Substitutions in an antibody Fv against a Streptomyces helix-turn-helix protein

The starting design is an antibody Fv modelled with loops from both chains lying across the helices and connecting loops of its target, a helix-turn-helix domain-containing protein from Streptomyces. The structures and the effect of every sequence change are computed predictions, not measurements.

Starting design: VH: QVQLVQSGAEVKKPGSSVKVSCKASGGSFSSNLFSWVRQAPGQGLEYLGEVLPSSGITNYNKKFKGRVTITADKSTSTAYMELSSLRSEDTAVYYCARETDPLDPDEPAELYWGQGTMVTVSS VL: DVVMTQSPLSLPVTLGQPASISCRSSQSFQNIFGNYNLNWFQQRPGQSPRRLIYKASNRESGVPDRFSGSGSGTDFTLKISRVEAEDVGVYYCMQSGPESDTFGQGTKLEIK

Target: MPQGDKRSRRPVGYVLEGTWPGAVLDDHHGARVAQEVAARLRKVVDANGWSMVEVARRTGIDRLTVTRVLAGEVWPDLLTIATLEKTLDVDLWPGREPGNPPR

Here is the predicted structure of the unmutated complex.
């Protein structure tokens, strides 16, 4: 059977069980980092009651990009993560071990 | 082959609600953005809102806040737009539009439109 | 909200001649990547809209190369190098900015 193209597989494509971002993932470090970024972002967005439009306004990141980071439909790049962290005043990057506090 | 087929025309009384469906075929439903746009007779285009089916995350034009509800049903590959408390000025053709994932490196960004659904609000 | 203002609102053009449509925003909507999510749509009589240009200058798949988009800041332009009979319709710009998508008023292109 053909394997998936790595360019087509998004972070949510590594879900084995459950619902992103709380799902159990396949053994893929990058996807687990993306999962933790999404989970932390959702937490801060929910805590503040922000719409995607408000996040976009505060950060300068297109609302669709933010939405897709949350949904696991995009690999968040460094500029996106750094901008979200600075403008929302939160830590999203999990370091070397997703699920641990950043060092 | 990507297609969007909308539900049929509706005639509604003021104060009632309408729910328009947009059935998608082809492509990846969950990762595509679904937007709703309307056009009153002889007028321009007006954005209502959007949904990303994989997450259910929505955005609404604040002009319609409180009256528009947009949803997606992944099991039927169908997006919905519900407009409540209808007024005569809500008479318009309602379009759904589907944008492929612009971050897919193998596919160019493409936007597909439904055929439109005429909603007439009259007493 | 970002207000989009088109000019002209009516554009009669001789077949085979160029056409140019202007779209001006009330404020910049540049994102952190330096891009403008500025779209151009065509609506032929009796049809659904069709996107021609996205991100100010990128042609949608299947759109003839006689269509081109340009601009930055608050000023954007759609050009048709040689108008054909099939180009009759209404053209809209739209920004996908931080709040809501907003459309210009439309420019009706007609063959005179």
């Amino acid at each position: 059977m053909p394997q998936g193209d790595k360019r087509s597989r998004r972070p949510v494509g590594y879900v084995l069980e459950g619902t992103w971002p709380g799902a159990v993932l396949d053994d893929h470090h990058g996807a687990r980092v993306a999962q933790e970024v999404a989970a932390r972002l959702r937490k801060v967005v929910d805590a503040n009651g922000w719409s995607m439009v408000e996040v976009a306004r505060r950060t300068g990141i297109d609302r669709l990009t933010v939405t897709r980071v949350l949904a696991g439909e995009v690999w968040p790049d460094l500029l996106t993560i750094a901008t979200l962290e600075k403008t929302l005043d939160v830590d999203l990057w999990p370091g070397r071990e997703p699920g641990n506090p950043p060092r | 082959q990507v297609q969007l087929v909308q539900s049929g025309a509706e005639v509604k009384k003021p104060g009632s609600s309408v729910k328009v469906s947009c059935k998608a075929s082809g492509g990846s439903f969950s990762s595509n953005l679904f937007s709703w746009v309307r056009q009153a007779p002889g007028q321009g285009l007006e954005y209502l809102g959007e949904v990303l089916p994989s997450s259910g995350i929505t955005n609404y034009n604040k002009k319609f806040k409180g009256r528009v509800t947009i949803t997606a049903d992944k099991s039927t590959s169908t997006a919905y737009m519900e407009l409540s408390s209808l007024r005569s000025e809500d008479t318009a053709v309602y379009y759904c539009a589907r944008e492929t994932d612009p971050l897919d490196p193998d596919e160019p960004a493409e936007l597909y439109w439904g055929q439109g659904t005429m909603v007439t609000v009259s007493s | 909200d970002v207000v989009m203002t088109q000019s002209p609102l009516s554009l009669p053009v001789t077949l085979g001649q160029p056409a140019s449509i202007s779209c001006r925003s009330s404020q910049s909507f540049q994102n952190i990547f330096g891009n403008y999510n500025l779209n151009w749509f065509q609506q032929r009589p009796g049809q659904s809209p069709r996107r021609l240009i996205y991100k100010a200058s990128n042609r949608e798949s299947g759109v003839p190369d006689r269509f081109s988009g340009s601009g930055s800041g608050t000023d954007f332009t759609l050009k048709i190098s040689r108008v054909e009979a099939e180009d009759v319709g209404v053209y809209y710009c739209m920004q996908s900015g931080p709040e809501s998508d907003t459309f210009g008023q439309g420019t009706k292109l007609e063959i005179k």

Numbering runs sequentially along each chain. Binder residues carry VH or VL, and unprefixed residues belong to the target. At the start, VH E50 and VL D101 form salt bridges with R63, while VH D101 pairs with R10 and R68. VH I57 rests on M52, T67 and L70, and VL I32 and VL F33 meet L79.

What does VL F33Y do? It is predicted to improve binding greatly, and the variant becomes the running best. Tyrosine keeps phenylalanine's contact with L79 and adds a hydrogen bond to T80. The gain probably comes from supplying a polar partner without giving up the ring.

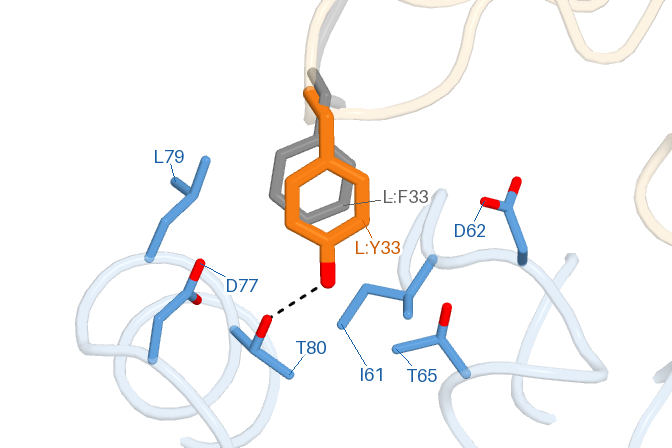
VL F33Y is shown near D77, L79 and T80, with the old side chain gray, the new one orange and target residues blue. The close-ups each come from a single predicted structure, whose polar contacts are dashed; the text follows the consensus of the predictions, so the two can differ.

How does adding VH E99D and VH D104Y turn out? The variant ranks higher, and both substitutions are carried forward. The glutamate only grazes L64, whereas the shorter aspartate forms a salt bridge with R68. VH D104, by now without a steady partner, gives way to a tyrosine that lies against W75, and neighboring VH L103 gains a backbone hydrogen bond with that tryptophan. Either substitution could account for the improvement.

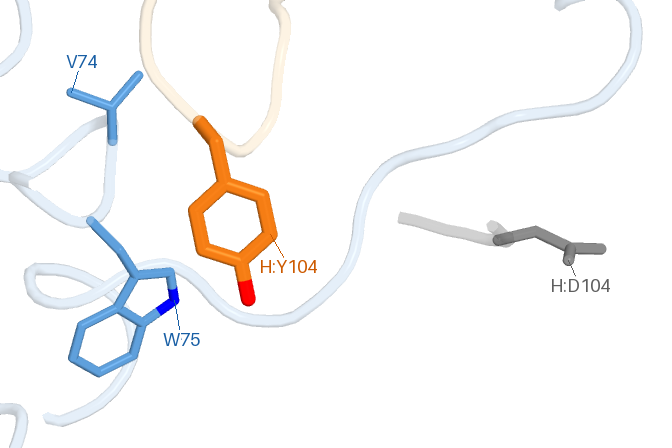
VH D104Y is shown with V74 and W75, the old binder overlaid on the new pose.

What follows from VH N59V with VL N37L? The pair is expected to hurt and is dropped. Valine keeps asparagine's contact with R63 and adds M52, while leucine presses against D62, which VL N37 only brushes. A nonpolar group beside a carboxylate may be costly, and VL Y33 also loses a hydrogen bond to D77, but the two substitutions cannot be judged separately.

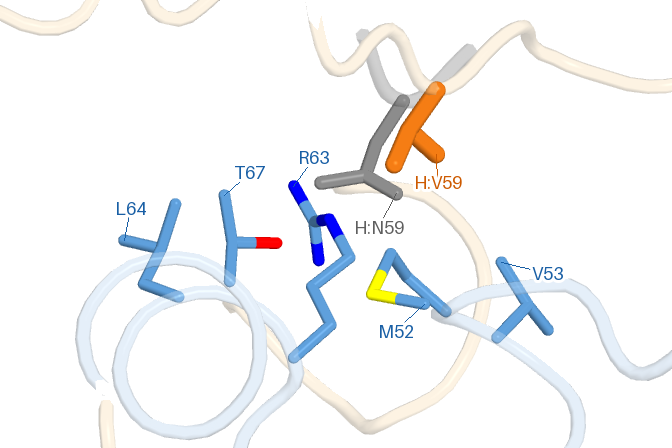
VH N59V appears with M52, V53 and R63.

Where does a variant with VH S54R and VH I57Y rank? It ranks below the running best. Arginine turns serine's hydrogen bond to E73 into a salt bridge and reaches V12. Tyrosine keeps M52 and T67 and adds L64 and a hydrogen bond to R63, but gives up L70. Nearby VH L52, VH S55 and VH N59 all lose contacts, suggesting that the added bulk unsettles CDR-H2.

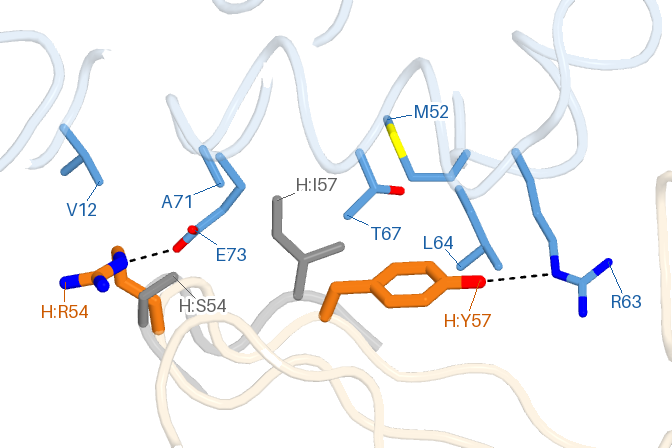
VH I57Y and VH S54R are shown with V12, M52, R63, T67, L70 and E73.

What is the effect of VH G27A plus VH N59R? Binding is predicted to be severely impaired. VH position 27 has no steady target contact in either form. The arginine adds contact with V53 but puts a positive charge beside R63, where asparagine is neutral, so repulsion is a plausible cause. An indirect effect of losing glycine remains possible.

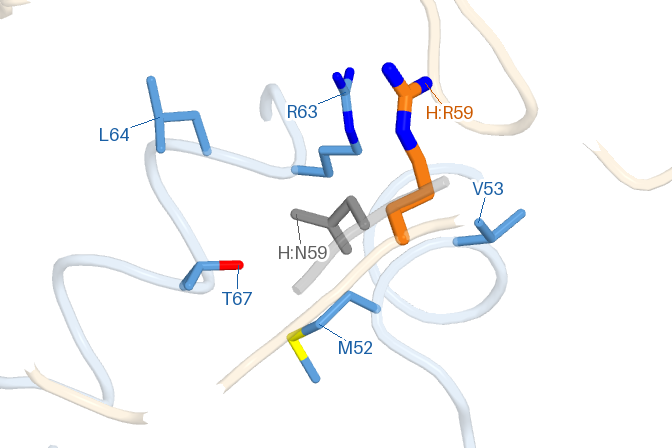
VH N59R is drawn with M52, V53 and R63.

How do VH S31V and VH E110R fare together? They rank far lower. Valine touches E73 and makes a backbone hydrogen bond to R68, but cannot keep serine's hydrogen bond to E73. VH position 110 has no lasting contact before or after. The pose shifts, and the VH D99 salt bridge and the backbone bond to W75 are lost. Either substitution might drive that movement.

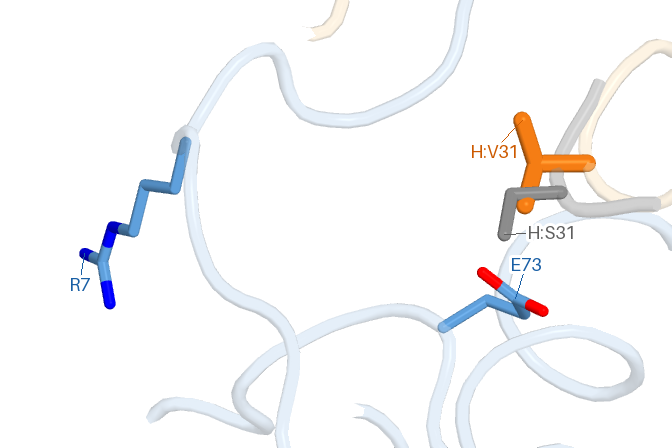
VH S31V is shown with R7 and E73.

What happens with VH D101Q and VL E99I? The ranking hardly moves, and the running best stands. Glutamine keeps the backbone hydrogen bond to R10, touches R68 and removes a negative charge near E73. Isoleucine stays on V53 and touches R57, but forfeits a salt bridge to R57 and a backbone bond to R63. The effects may cancel, or both may be small.

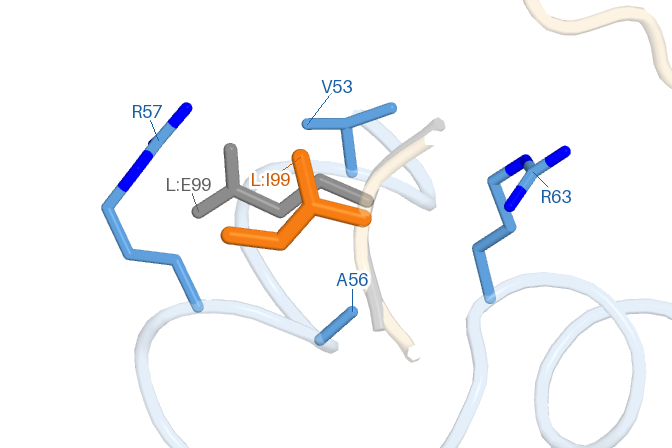
VL E99I appears with V53, A56, R57 and R63.

What does VH S31Y do alone? It is expected to hurt badly. The ring spreads over R10, V12 and E73, but serine's hydrogen bond to E73 disappears. Together with the valine variant, this suggests that a small polar side chain suits the site better than a larger one offering more contact.

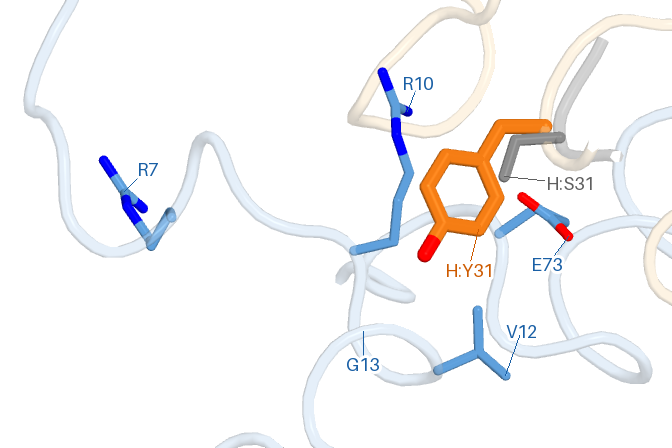
VH S31Y is drawn with R10, V12 and E73.

How does VH S28T with VH L33I compare? This variant is predicted to improve binding and becomes the running best. Neither residue at VH position 28 holds a target contact. Isoleucine keeps leucine's contact with L64 and also reaches R68, so its branching may fit better, although threonine could contribute through loop shape.

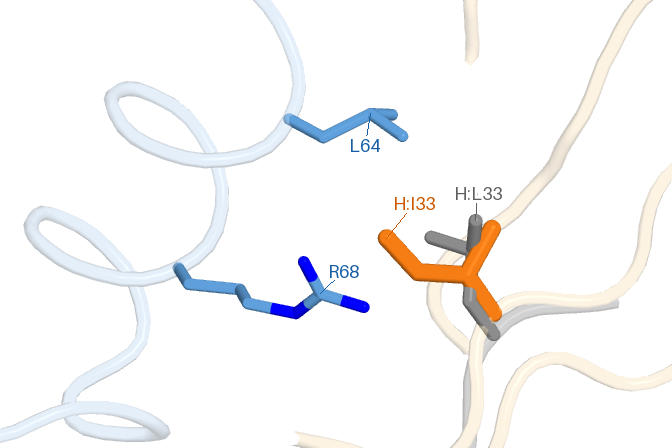
VH L33I is shown with L64 and R68.

What comes of VH P105R? It ranks lower and is not kept. Proline nestles against T65, V74 and D77, while arginine finds no steady partner. The pose shifts, and the VH D99 salt bridge and the VH D101 backbone bond to R10 vanish. Proline probably both fills this spot and holds CDR-H3 in shape.

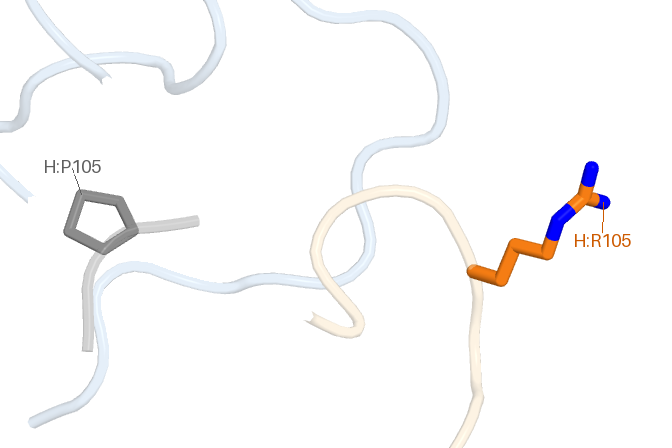
VH P105R is shown with the old binder overlaid on the new pose and no target residue near enough to draw.

What about VH S55D? It is predicted to impair binding. Aspartate sits against A71, which serine scarcely reaches, and a methyl group offers a charge no compensation. That mismatch may explain the result, as may the loss of contact between VL Y33 and D77 elsewhere.

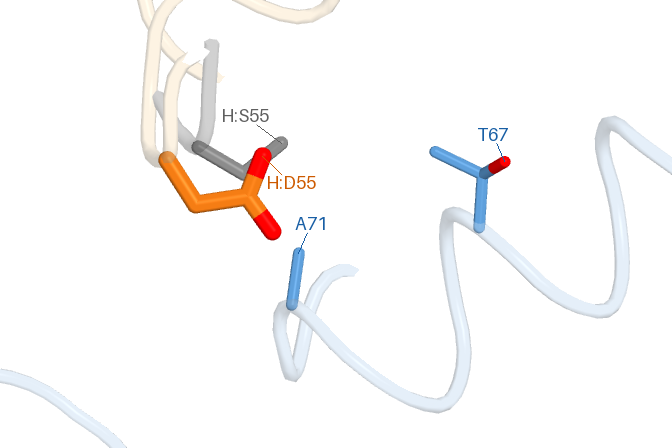
VH S55D appears with T67 and A71.

How does VH Y104F rank? It comes out about level, so tyrosine stays. Both rings lie against W75, and no other contact changes. The hydroxyl appears dispensable here, unlike that of VL Y33, which has hydrogen-bond partners.

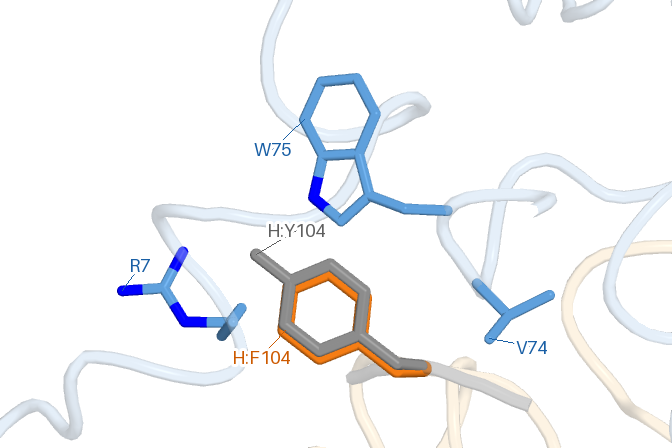
VH Y104F is drawn with R7, V74 and W75.

What results from VH L103F with VL D101K? The combination is expected to hurt greatly. Phenylalanine meets T65 and V74, abandoning leucine's contacts with S8 and R10 and its backbone bond to W75. Lysine loses aspartate's salt bridge to R63 and finds no replacement. Separate parts of the interface are disturbed, and either loss could matter.

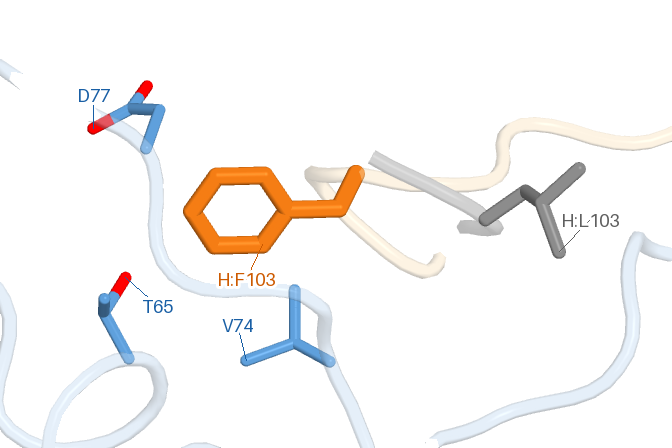
VH L103F is shown with T65, V74 and D77, the old binder overlaid on the new pose.

Where do VH I33R and VL P98Q leave the design? Predicted binding is about unchanged, and neither is adopted. Arginine keeps L64, loses R68 and brings its charge near R63. Glutamine retains proline's contact with A56 and adds hydrogen bonds to D62 and the G60 backbone. These bonds may offset a cost from arginine, but neither substitution is tested alone.

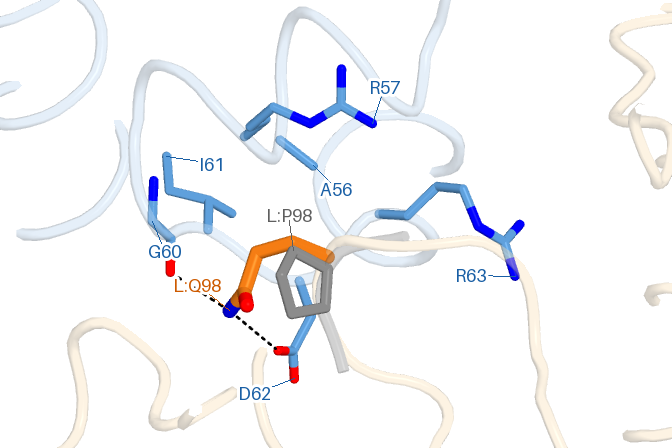
VL P98Q appears with A56, G60 and D62.

What do VH E50W and VL N37K do? They rank lower than the running best. Tryptophan covers R63, L64 and T67 but removes glutamate's salt bridge to R63, and the hydrogen bond from VH Y47 to R63 goes too. Lysine exchanges a hydrogen bond to D62 for a salt bridge. One reading is that the new contacts cannot repay the loss of polar partners around R63.

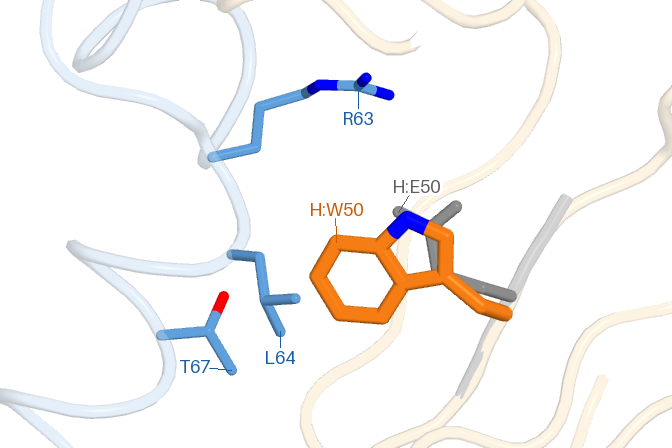
VH E50W is shown with R63, L64 and T67.

How does VH D99S fare? It is expected to make little difference, and aspartate is retained. A hydrogen bond to R68 takes the place of the salt bridge. A short polar side chain seems sufficient here, with or without a charge.

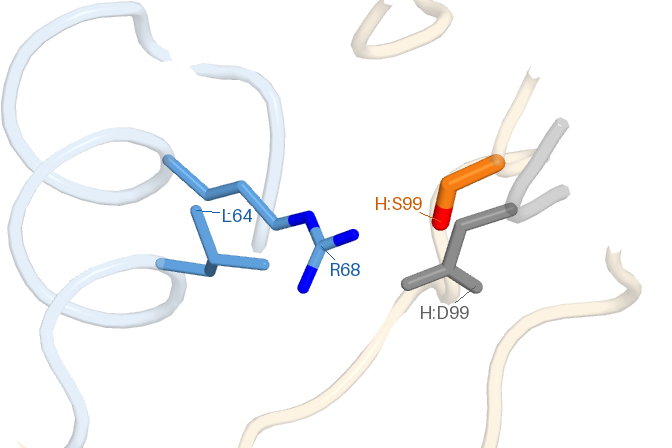
VH D99S is drawn with L64 and R68.

What is the outcome of VH E50R with VH I57L? The variant ranks far lower. Arginine replaces the salt bridge to R63 with a nearby like charge, and leucine keeps T67 while losing M52 and L70. Charge reversal is a likely cause, consistent with the tryptophan variant, though poorer nonpolar contact may share the blame.

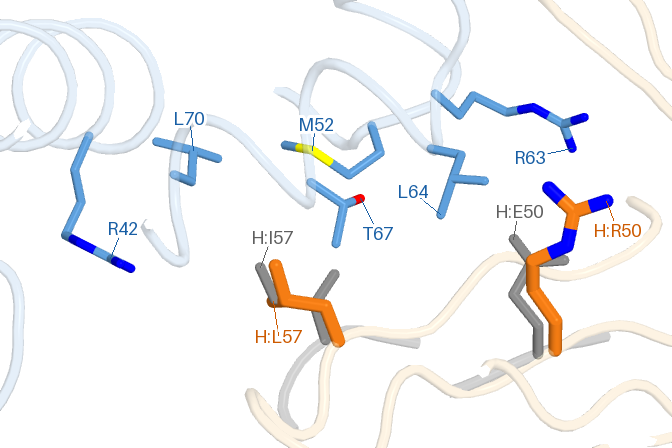
VH I57L and VH E50R appear with M52, R63, L64, T67 and L70.

The best design overall carries VH S28T, VH L33I, VH E99D, VH D104Y and VL F33Y. It ranks far above the start, and its interface is predicted with confidence.

Final design: VH: QVQLVQSGAEVKKPGSSVKVSCKASGGTFSSNIFSWVRQAPGQGLEYLGEVLPSSGITNYNKKFKGRVTITADKSTSTAYMELSSLRSEDTAVYYCARDTDPLYPDEPAELYWGQGTMVTVSS VL: DVVMTQSPLSLPVTLGQPASISCRSSQSFQNIYGNYNLNWFQQRPGQSPRRLIYKASNRESGVPDRFSGSGSGTDFTLKISRVEAEDVGVYYCMQSGPESDTFGQGTKLEIK

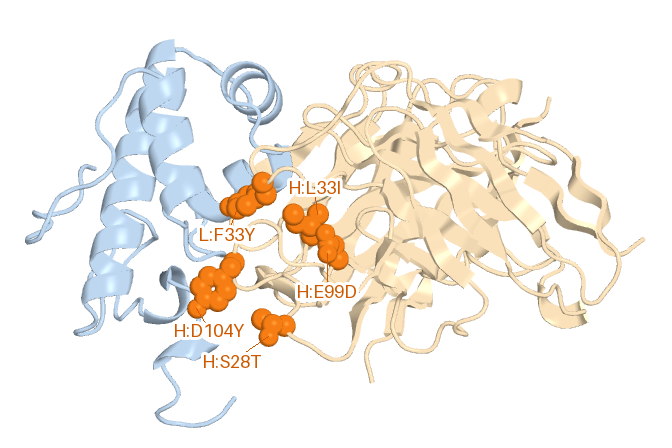
The whole final complex is shown with the target pale blue, the binder pale orange and side chains that differ from the start as orange spheres.

Against this target, the predictions most clearly favor tyrosine at VL position 33, with its ring on L79 and hydrogen bonds to D77 and T80. Single substitutions also support a small polar VH S31 beside E73 and the compact, rigid VH P105. Either tyrosine or phenylalanine serves at VH position 104 against W75, and either aspartate or serine at VH position 99 against R68.

With less certainty, because the evidence comes from paired substitutions, the predictions favor acidic VH E50 and VL D101 around R63, isoleucine at VH positions 33 and 57, and VH L103 with its backbone bond to W75. They also favor keeping VH N59 and VL N37. They disfavor positive charge at VH positions 50 and 59 or VL position 101, added bulk at VH position 31 or in CDR-H2, and aspartate against A71. More contact alone is a poor guide, since variants that gain it at the expense of an existing polar pairing often rank lower.